User: The target is the ATP-dependent Clp protease proteolytic subunit from Pseudomonadaceae, and the binder is a 74-residue minibinder.
Target sequence: MRRSNVAKRLSAGALALLAAGCLTEASAEMTVIRGEGSAASTDTASVYFNSGINDRSVSSLLAALSDIALKYPATKNVNLYLNSPGGSMEAGYVAYEFIRHYPLHINTIDAAATDSSATMIYCAAEDRYAAPLASFLLHPAAAAIAVNGYMKPDQAKQAFEDVERENLKFREIYKGCLKLTPEELTTLLSSESNRRRLGYDAAKDIGLITRTPDQLPRGIDRATYLVSDGGSR
Starting binder, the first parent: MEDIDDIVVSDPELEKALKEFLRKHADDDDVTIFDFIRFLPEHLKNASVESRERAFDYVLEFQRRRRGLREIEA

Structure prediction before any mutation:
Amino acid sequence: MRRSNVAKRLSAGALALLAAGCLTEASAEMTVIRGEGSAASTDTASVYFNSGINDRSVSSLLAALSDIALKYPATKNVNLYLNSPGGSMEAGYVAYEFIRHYPLHINTIDAAATDSSATMIYCAAEDRYAAPLASFLLHPAAAAIAVNGYMKPDQAKQAFEDVERENLKFREIYKGCLKLTPEELTTLLSSESNRRRLGYDAAKDIGLITRTPDQLPRGIDRATYLVSDGGSR
Amino acid sequence: MEDIDDIVVSDPELEKALKEFLRKHADDDDVTIFDFIRFLPEHLKNASVESRERAFDYVLEFQRRRRGLREIEA
């Protein structure tokens, strides 16, 4: 009885290498394209934020925005394009506060998806835009759960209180950004089952989108900054 | 970041200012990146964007470690 041992077996080592390569999260990277001197009177600079939210991607975002303010202080409009699944609440809040106090006029644009903690960044600007097919996700914060850990009653209570403290950031930001009642905000932030996935019209109806597409200032950018994770460099 | 002396930023003036800031606030549990930004506006002007990005990485890490915050995501 002859059986080939050349079975379709991916060795654990070879599969682990491929999986490690595929499972290794790329860090956010920033690419800068500087325009030569502008002949046009319309002065814009653009930042594309195509990343999850963490300390690294927020450092890149803040570096891009501060580079614009330092090198191009006469820029009339800074356009921040968002495509982000969200991430860290603490890092997202840092970005929100930075943008709230930004010295130049800034517009936020949902270019594809603006989800979760990325909605804090979006809400930091008064002039808010979206692509016609873009979407938003509004839902509560969550604590990371250790896979191999045990949780005592006091640790569970502390985790809940930490999550509730972070949801107060959402509540305060959404209070100024959305046309939702206090009761609607409480419902939204109390359970994942009450999450809202919004298209353009629904987001505009609740005040999340504040501008129409024809109002977006356009022109030749003084500089373009790309903050991106994934396989791109 | 366990030792401020081990910090490396490619712009020497920014590295020096960053280390000075972190030493000044070594016992300040409430320090934020906004305190750093206020501390450093003139020095940021002279640094590359990559050096400023690196400095912000250090400050955000320092802030997070001092506050001991649980990782919360959304």
């Amino acid at each position: 009885m002859r059986r080939s041992n050349v079975a379709k077996r991916l060795s654990a080592g070879a599969l682990a290498l491929l999986a490690a390569g595929c499972l290794t999260e790329a860090s956010a990277e920033m690419t800068v394209i500087r325009g030569e001197g502008s002949a046009a009177s319309t002065d814009t600079a653009s930042v594309y934020f195509n990343s999850g939210i963490n300390d690294r991607s927020v450092s890149s975002l803040l570096a891009a925005l501060s580079d614009i303010a330092l090198k191009y202080p006469a820029t009339k409009n800074v356009n921040l394009y968002l495509n982000s699944p969200g991430g860290s609440m603490e890092a997202g809040y840092v970005a929100y506060e930075f943008i709230r106090h930004y010295p130049l006029h800034i517009n936020t644009i949902d270019a594809a998806a603006t989800d979760s903690s990325a909605t804090m960044i979006y809400c930091a600007a008064e002039d808010r835009y979206a692509a016609p097919l873009a979407s938003f996700l509004l839902h509560p914060a969550a604590a990371a759960i250790a896979v191999n850990g045990y949780m005592k009653p006091d640790q569970a209570k502390q985790a809940f209180e930490d999550v509730e403290r972070e949801n107060l950031k959402f509540r305060e930001i959404y209070k100024g950004c959305l046309k939702l009642t206090p009761e609607e905000l409480t419902t939204l932030l109390s359970s994942e089952s009450n999450r809202r996935r919004l298209g353009y019209d629904a987001a505009k109806d609740i005040g999340l989108i504040t501008r129409t597409p024809d109002q977006l200032p356009r022109g030749i950018d003084r500089a373009t900054y790309l903050v991106s994770d994934g396989g791109s460099r | 970041m366990e030792d401020i002396d081990d910090i490396v930023v490619s712009d020497p003036e920014l590295e020096k200012a960053l280390k000075e800031f972190l030493r000044k606030h070594a016992d300040d549990d409430d320090v934020t990146i906004f305190d750093f930004i206020r501390f450093l506006p003139e020095h940021l002007k002279n640094a590359s964007v990559e050096s400023r990005e690196r400095a912000f990485d250090y400050v955000l890490e320092f802030q997070r470690r001092r506050r001991g915050l649980r990782e919360i995501e959304a």
Every structure and binding effect discussed here is a model prediction, not an experimental finding. Round 1 makes three swaps in the binder: F to Y at position 56 in helix 4, and I to F at position 72 and A to Q at position 74, both in the C-terminal tail. How does that turn out?

Model: The trio is disfavored by the calculation, so the parent stays. The binder's F56 sits against the target's S59, L62 and A63; Y56 keeps that and adds an H-bond to S66. F72 holds most of I72's surroundings but leaves A142. Q74 gives up A74's contacts with M89, A141 and F170 for H139, and the binder's R70 loses A159 and D162. A longer, polar Q may suit the nonpolar part of that end pocket less well than A, but the swaps came together, so none can be singled out.

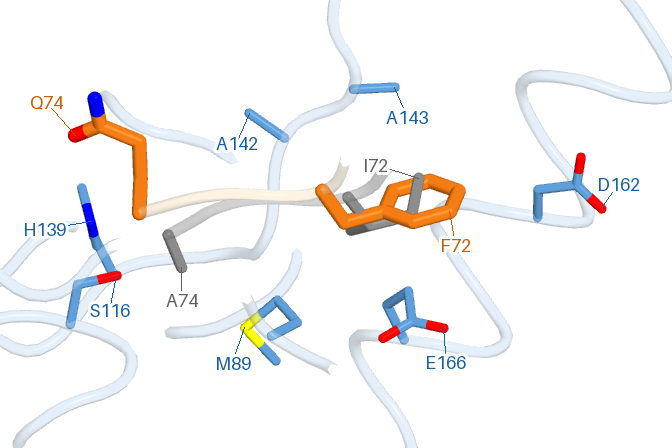
Close-up of I to F at position 72 and A to Q at position 74, with the old side chains in gray, the new ones in orange and target residues including M89, S116, H139, A142 and D162 in blue. In every panel, a dashed line is a polar contact in that particular model; the text follows the consensus of the predictions, so the two can differ.

User: Round 2 is a single swap from the same parent: R to A at position 67, late in helix 4. What does losing that long, charged side chain do?

Model: The change is predicted to bind more weakly, and R67 is kept. In the parent, R67 makes only marginal contact with the target's E90; A67 reaches nothing on the target. The binder's L60 also loses its contact with V94. A positive side chain near an acidic residue is plausibly worth having even when the modelled contact is slight, and A cannot supply it.

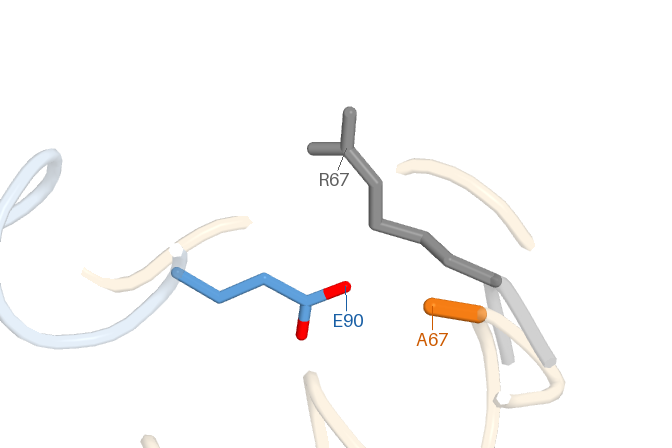
Close-up of R to A at position 67, with the target's E90 drawn.

User: Round 3 swaps R to Y at position 64 in helix 4, R to Q at position 70 and I to R at position 72, the last two in the tail. Does the parent survive this one?

Model: It does: the modelled interaction gets much weaker. In the parent, R64 forms a salt bridge with the target's D55 and rests against E90, R70 forms one with D162, and I72 sits among M89, A142, A143, D162, V163 and E166. For the new side chains, the model settles on no reliable placement. Removing two positive charges that face acidic residues probably hurts, though the separate contributions can't be told apart.

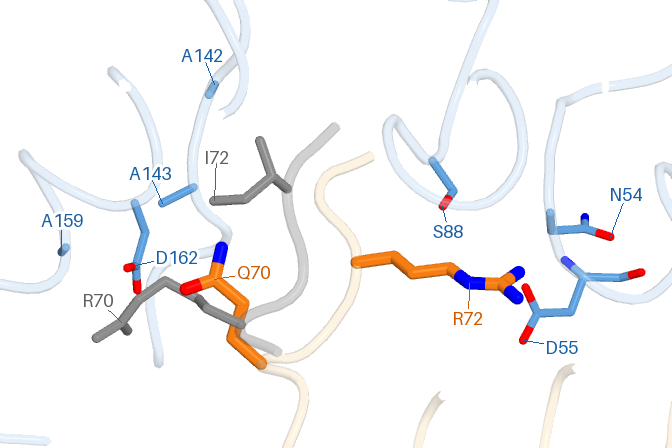
Close-up of I to R at position 72 and R to Q at position 70, the variant laid onto the earlier design's pose, with target residues including D55, A142, A143, A159 and D162 drawn.

User: Round 4 puts H in place of L at position 69, where helix 4 gives way to the tail. Does the change in polarity matter there?

Model: Hardly at all, by the model: predicted binding is about level, and the parent is retained. Both L69 and H69 just graze the target's E90. Small shifts appear elsewhere, including a salt bridge between the binder's E53 and the target's R56, without a visible gain. A side chain with so little contact probably has little influence either way.

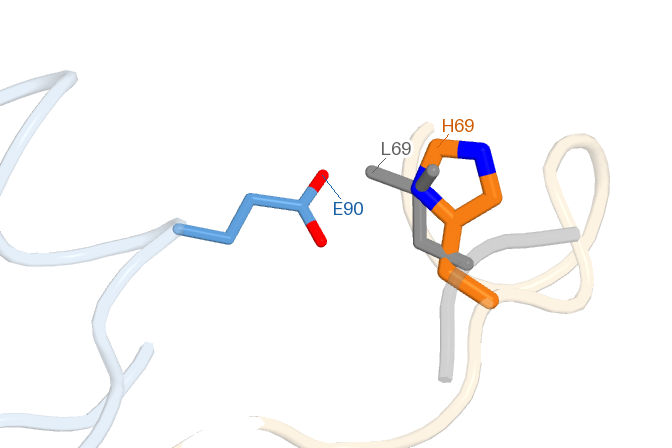
Close-up of L to H at position 69, with the target's E90 drawn.

User: Round 5 returns to position 72 in the tail, this time with I to S alone. Can a small polar residue do the job?

Model: It is much less likely to bind, by the model, so I72 stays. S72 keeps the backbone-to-backbone H-bond with the target's M89 and gains an H-bond to E166. What it gives up is I72's contact with A142, A143, D162 and V163, and the neighboring R70 loses A159 and D162. The likely reason is size and polarity: S is too small and too polar to replace I in a largely nonpolar pocket.

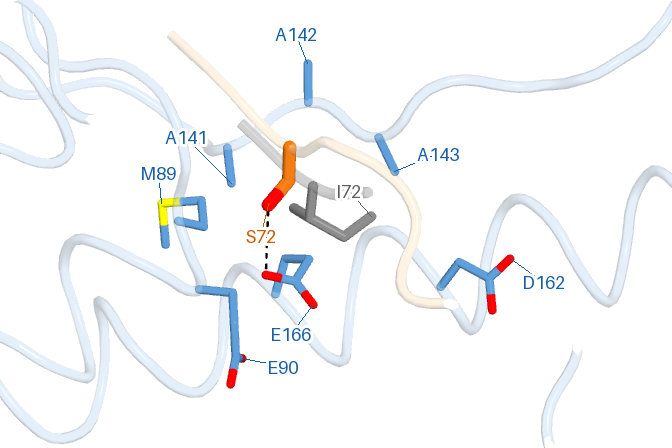
Close-up of I to S at position 72, with target residues including M89, A142, A143, D162 and E166 drawn.

User: Round 6 moves to the early part of helix 4, with R to Q at position 52. What happens when the charge goes but the polarity stays?

Model: The calculation disfavors it, and the parent keeps R52. R52 has a salt bridge with the target's D67 and lies along L70, but it also sits near K71, another positive charge. Q52 escapes that repulsion and keeps only an H-bond to D67. The binder's F34 also loses V94. An uncharged polar group probably makes a poorer partner for D67 than R does.

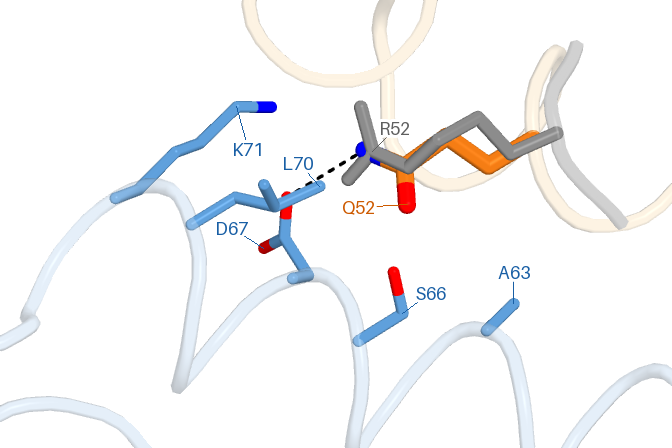
Close-up of R to Q at position 52, with the target's A63, S66, D67, L70 and K71 drawn.

User: Round 7 tries the same position with a nonpolar residue, R to M at position 52. Does it fare like Q?

Model: No, this one is predicted to bind more tightly than the parent, and M52 is carried forward. M52 loses the salt bridge and the contact with the target's L70, keeping only its place against D67. It also leaves the repulsion from K71 behind, but so did Q52, so that relief can't be the whole story. A flexible nonpolar side chain may simply suit this spot better than a polar one; the contacts themselves don't show why.

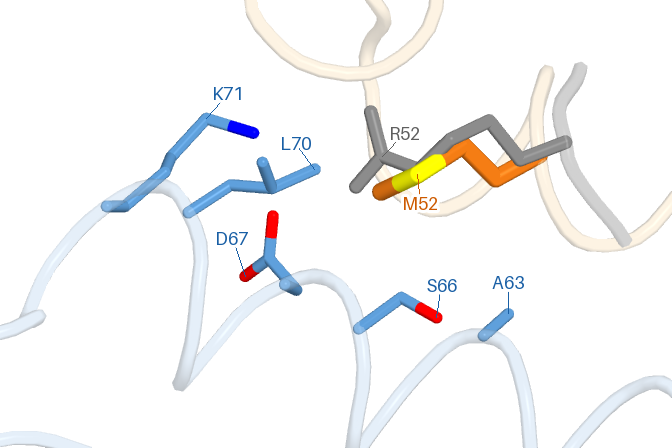
Close-up of R to M at position 52, with the target's A63, S66, D67, L70 and K71 drawn.

User: With M52 in the parent, round 8 swaps R to E at position 64, R to Q at position 67 and I to Q at position 72. How does the set do?

Model: Predicted binding becomes far weaker, and the parent is unchanged. There, R64 forms salt bridges with the target's D55 and E90 and an H-bond to S88, while R67 also pairs with E90. E64 instead places a negative charge near D55, and neither Q67 nor Q72 keeps a dependable contact. Reversing the charge beside acidic residues is a likely contributor, but the three swaps can't be separated here.

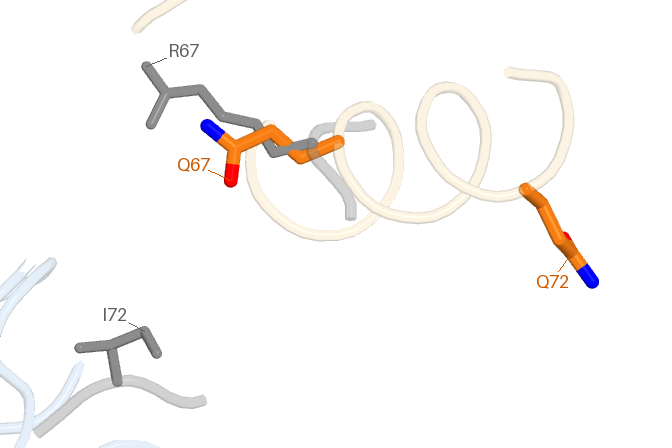
Close-up of I to Q at position 72 and R to Q at position 67, the old binder laid onto the new pose, with no target residue close enough to be drawn.

User: Round 9 combines L to I at position 60 and Q to R at position 63, both in helix 4, with E to D at position 71 in the tail. Do these conservative and less conservative changes add up to anything?

Model: They do: the combination is favored by the calculation, and I60, R63 and D71 join M52 in the new parent. I60 trades the target's V94 for V58 and S59 while keeping D55. R63 gains a salt bridge with E90, which Q63 only brushed, and D71 makes a backbone-to-backbone H-bond with A144. The binder's I33 and F34 also shift, toward L62, F98 and H101. The new charge pair is a reasonable source of the gain, but no single swap has earned the credit.

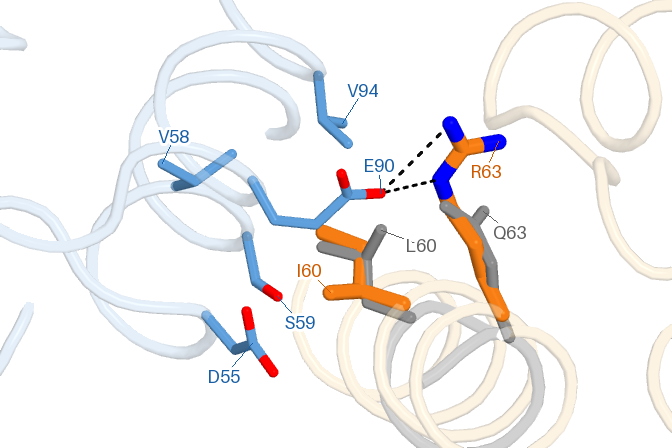
Close-up of L to I at position 60 and Q to R at position 63, with the target's D55, V58, S59, E90 and V94 drawn.

User: Round 10 swaps V to L at position 9 in an N-terminal loop, I to R at position 72 and A to L at position 74. What does the larger tail do?

Model: Little overall: the prediction is about even with the parent, which stays. Position 9 is away from the target before and after. R72 leaves A142, A143 and V163 but gains a salt bridge with the target's D162, with R165 nearby as an unfavorable like charge. L74 loses A74's backbone H-bonds and its contacts with A141 and F170, and sits against G86, G87, M89, S116 and S117. The new charge pair may offset some of the lost nonpolar contact.

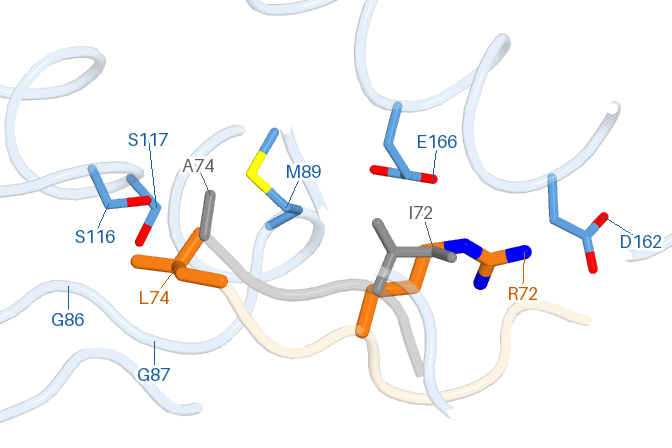
Close-up of I to R at position 72 and A to L at position 74, with target residues including G87, M89, S116, S117 and D162 drawn.

User: Round 11 changes S to P at position 10 in the N-terminal loop, F to L at position 34 in helix 2 and F to Q at position 56 in helix 4. Can the binder spare both aromatic rings?

Model: Not in this combination: it is predicted to bind much more weakly, and the parent holds. Position 10 touches no target residue in either design. L34 keeps the target's H101 but loses F98. Q56 stays by L62 and A63 and H-bonds to S66 and to A63's backbone, yet loses S59. Replacing an aromatic ring with a polar chain in a mostly nonpolar site is a plausible cost, though the swaps weren't tested apart.

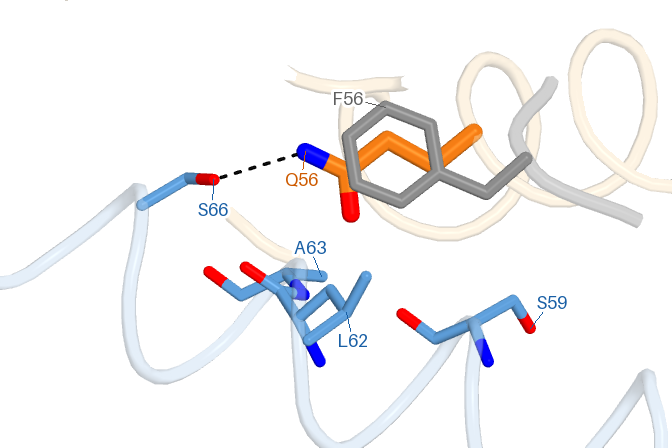
Close-up of F to Q at position 56, with the target's S59, L62, A63 and S66 drawn.

User: Round 12 reverses a charge in helix 4, with E to R at position 53. How much does the sign matter there?

Model: Very little, by the model; the two designs come out roughly equal, and E53 remains in the parent. E53 has a salt bridge with the target's R56 and an H-bond to S60. R53 loses both, but still rests against M30, S60 and A63 and adds S59. The retained contact may compensate for the lost charge pair.

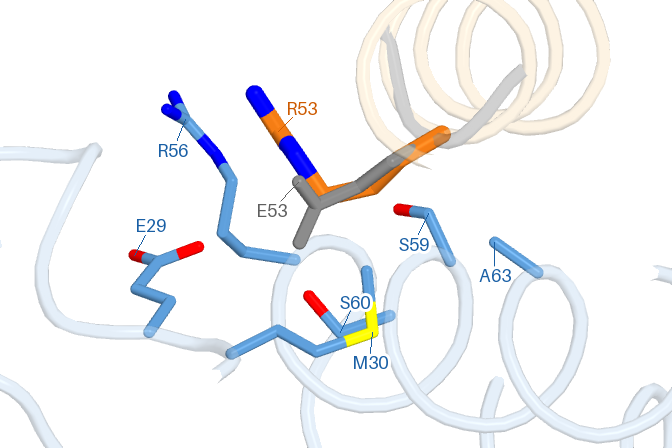
Close-up of E to R at position 53, with target residues including M30, R56, S59, S60 and A63 drawn.

User: Round 13 goes back to position 34 in helix 2, now with F to E by itself. What does an acidic residue do in place of the ring?

Model: The modelled interaction gets stronger, so E34 enters the parent. F34 sits against the target's F98 and H101. E34 lets go of H101 but stays beside F98, and its side chain H-bonds to F98's backbone. That polar link probably makes up for the lost aromatic contact.

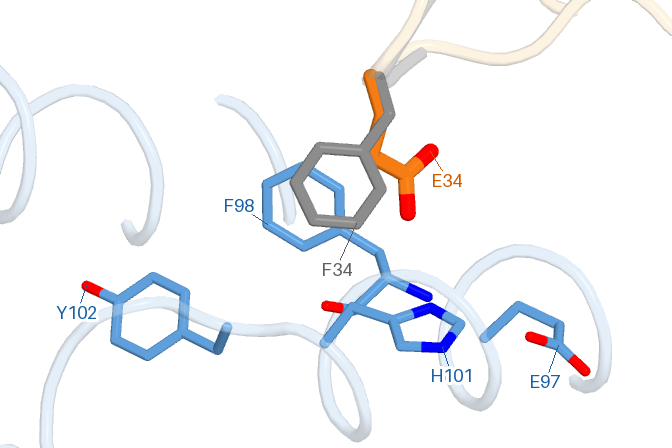
Close-up of F to E at position 34, with the target's E97, F98, H101 and Y102 drawn.

User: Round 14 isolates a swap seen earlier in a group, R to E at position 64. Is it costly alone?

Model: Yes, it is less likely to bind, by the model, and R64 is kept. R64's salt bridge with the target's D55, its H-bond to S88 and its contact with E90 all disappear. E64 leaves a negative charge near D55 instead, so repulsion is the natural explanation.

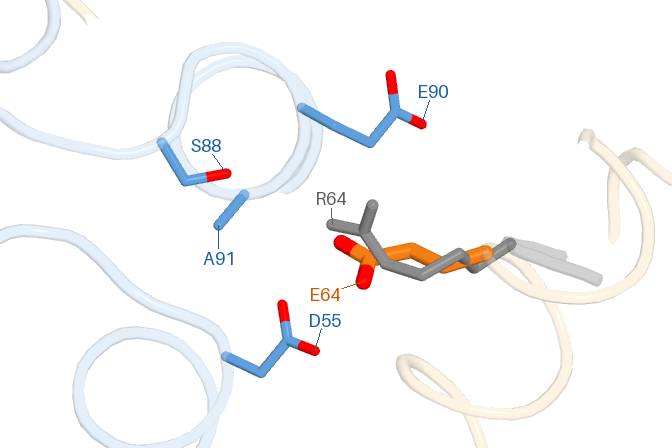
Close-up of R to E at position 64, with the target's D55, S88, E90 and A91 drawn.

User: Round 15 swaps D to L at position 57, in the middle of helix 4. Does trading charge for a nonpolar side chain move the prediction?

Model: Not noticeably: predicted binding is about the same, and the parent stays. D57 has a salt bridge with the target's R56 and H-bonds to S59. L57 loses these but rests against D55, R56 and S59, while the binder's E53 also loses its salt bridge with R56. The added nonpolar contact may balance the lost polar ones.

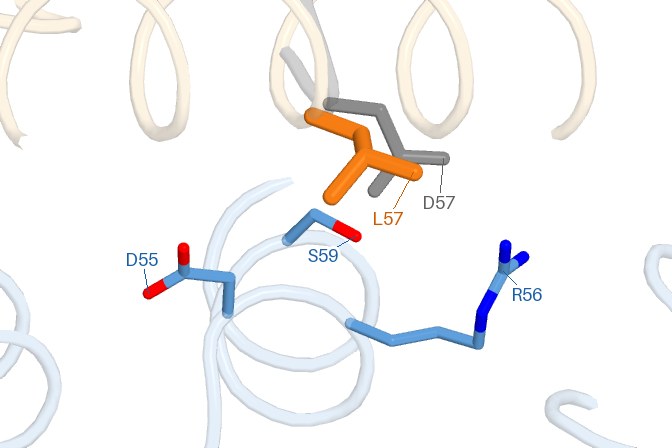
Close-up of D to L at position 57, with the target's D55, R56 and S59 drawn.

User: Round 16 tests the new residue at position 34, swapping E to H. Would another polar side chain serve as well?

Model: It is predicted to bind more weakly, so E34 stays. H34 also H-bonds to the backbone of the target's F98, and it even regains contact with H101, so the listed contacts don't explain the loss. The acid's negative charge may matter here, but that is only an inference.

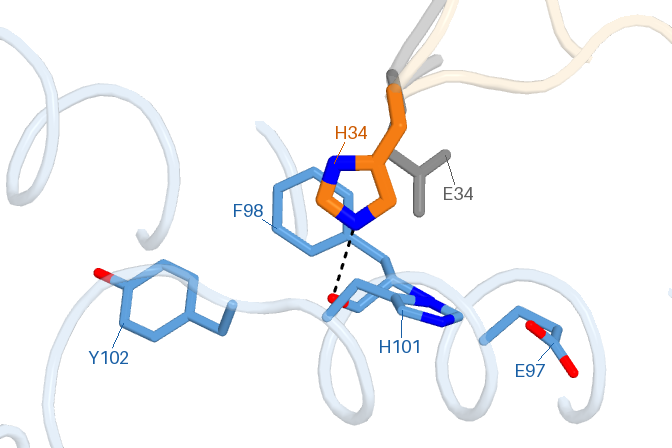
Close-up of E to H at position 34, with the target's E97, F98, H101 and Y102 drawn.

User: Round 17 joins I to T at position 37 in helix 2, N to G at position 46 in helix 3 and I to L at position 60 in helix 4. What is the result?

Model: The set is strongly disfavored by the calculation, and the parent is unchanged. T37 still meets the target's F98, while G46 loses N46's faint contact with K71. L60 keeps I60's neighbors and adds V94. Elsewhere, E34 no longer rests against F98, K45 loses L70 and R64 loses its contact with D55. T is smaller and more polar than I, which may weaken the nonpolar contact at F98, but the cause can't be assigned to one swap.

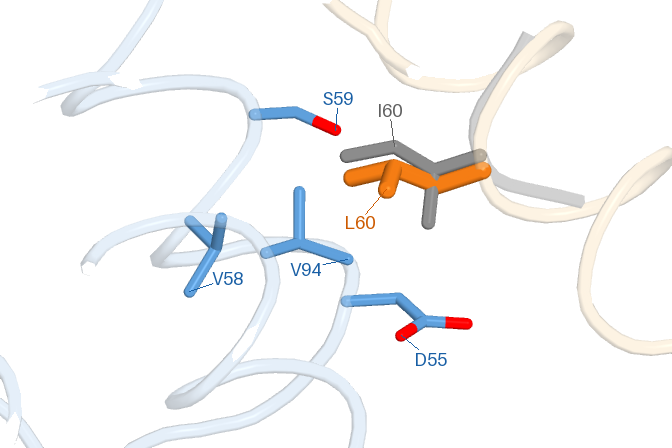
Close-up of I to L at position 60, with the target's D55, V58, S59 and V94 drawn.

User: Which design is best overall, and what does this target want from a binder?

Model: The best is the parent from round 13, carrying E34, M52, I60, R63 and D71. It is predicted to bind far more tightly than the starting design.
Final binder sequence: MEDIDDIVVSDPELEKALKEFLRKHADDDDVTIEDFIRFLPEHLKNASVESMERAFDYVIEFRRRRRGLRDIEA

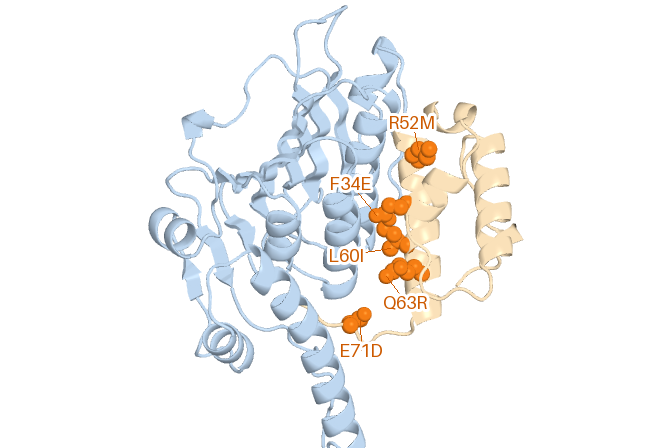
The whole final complex, with the target in pale blue, the binder in pale orange and the side chains that differ from the start as orange spheres.

The predictions favor positive side chains late in helix 4, facing the target's acidic D55 and E90. R64 is the best supported, since E there is worse even alone, and R67 is worth keeping over A. R63 fits the same pattern, but it arrived with other swaps.

In the tail, position 72 favors a sizable nonpolar residue such as I among M89, A143 and V163; S alone is far worse. R is not ruled out, since it came out about even alongside other swaps. A74 fits its pocket while H-bonding through its backbone, though its replacements were never tested alone.

Along the helices, M is preferred to R at position 52, and Q is worse than R. Position 34 favors E over both F and H. F56 and I37 supply nonpolar contact, and the groups that replaced them did worse, but that evidence is shared with other swaps. Positions 53, 57 and 69 look tolerant, so the salt bridges to R56 seem dispensable.

What to avoid, then, is an acid at position 64, a small polar residue at 72 and Q at 52. A new H-bond does not guarantee a gain: S72 and Q52 each have one, and both are predicted to bind more weakly.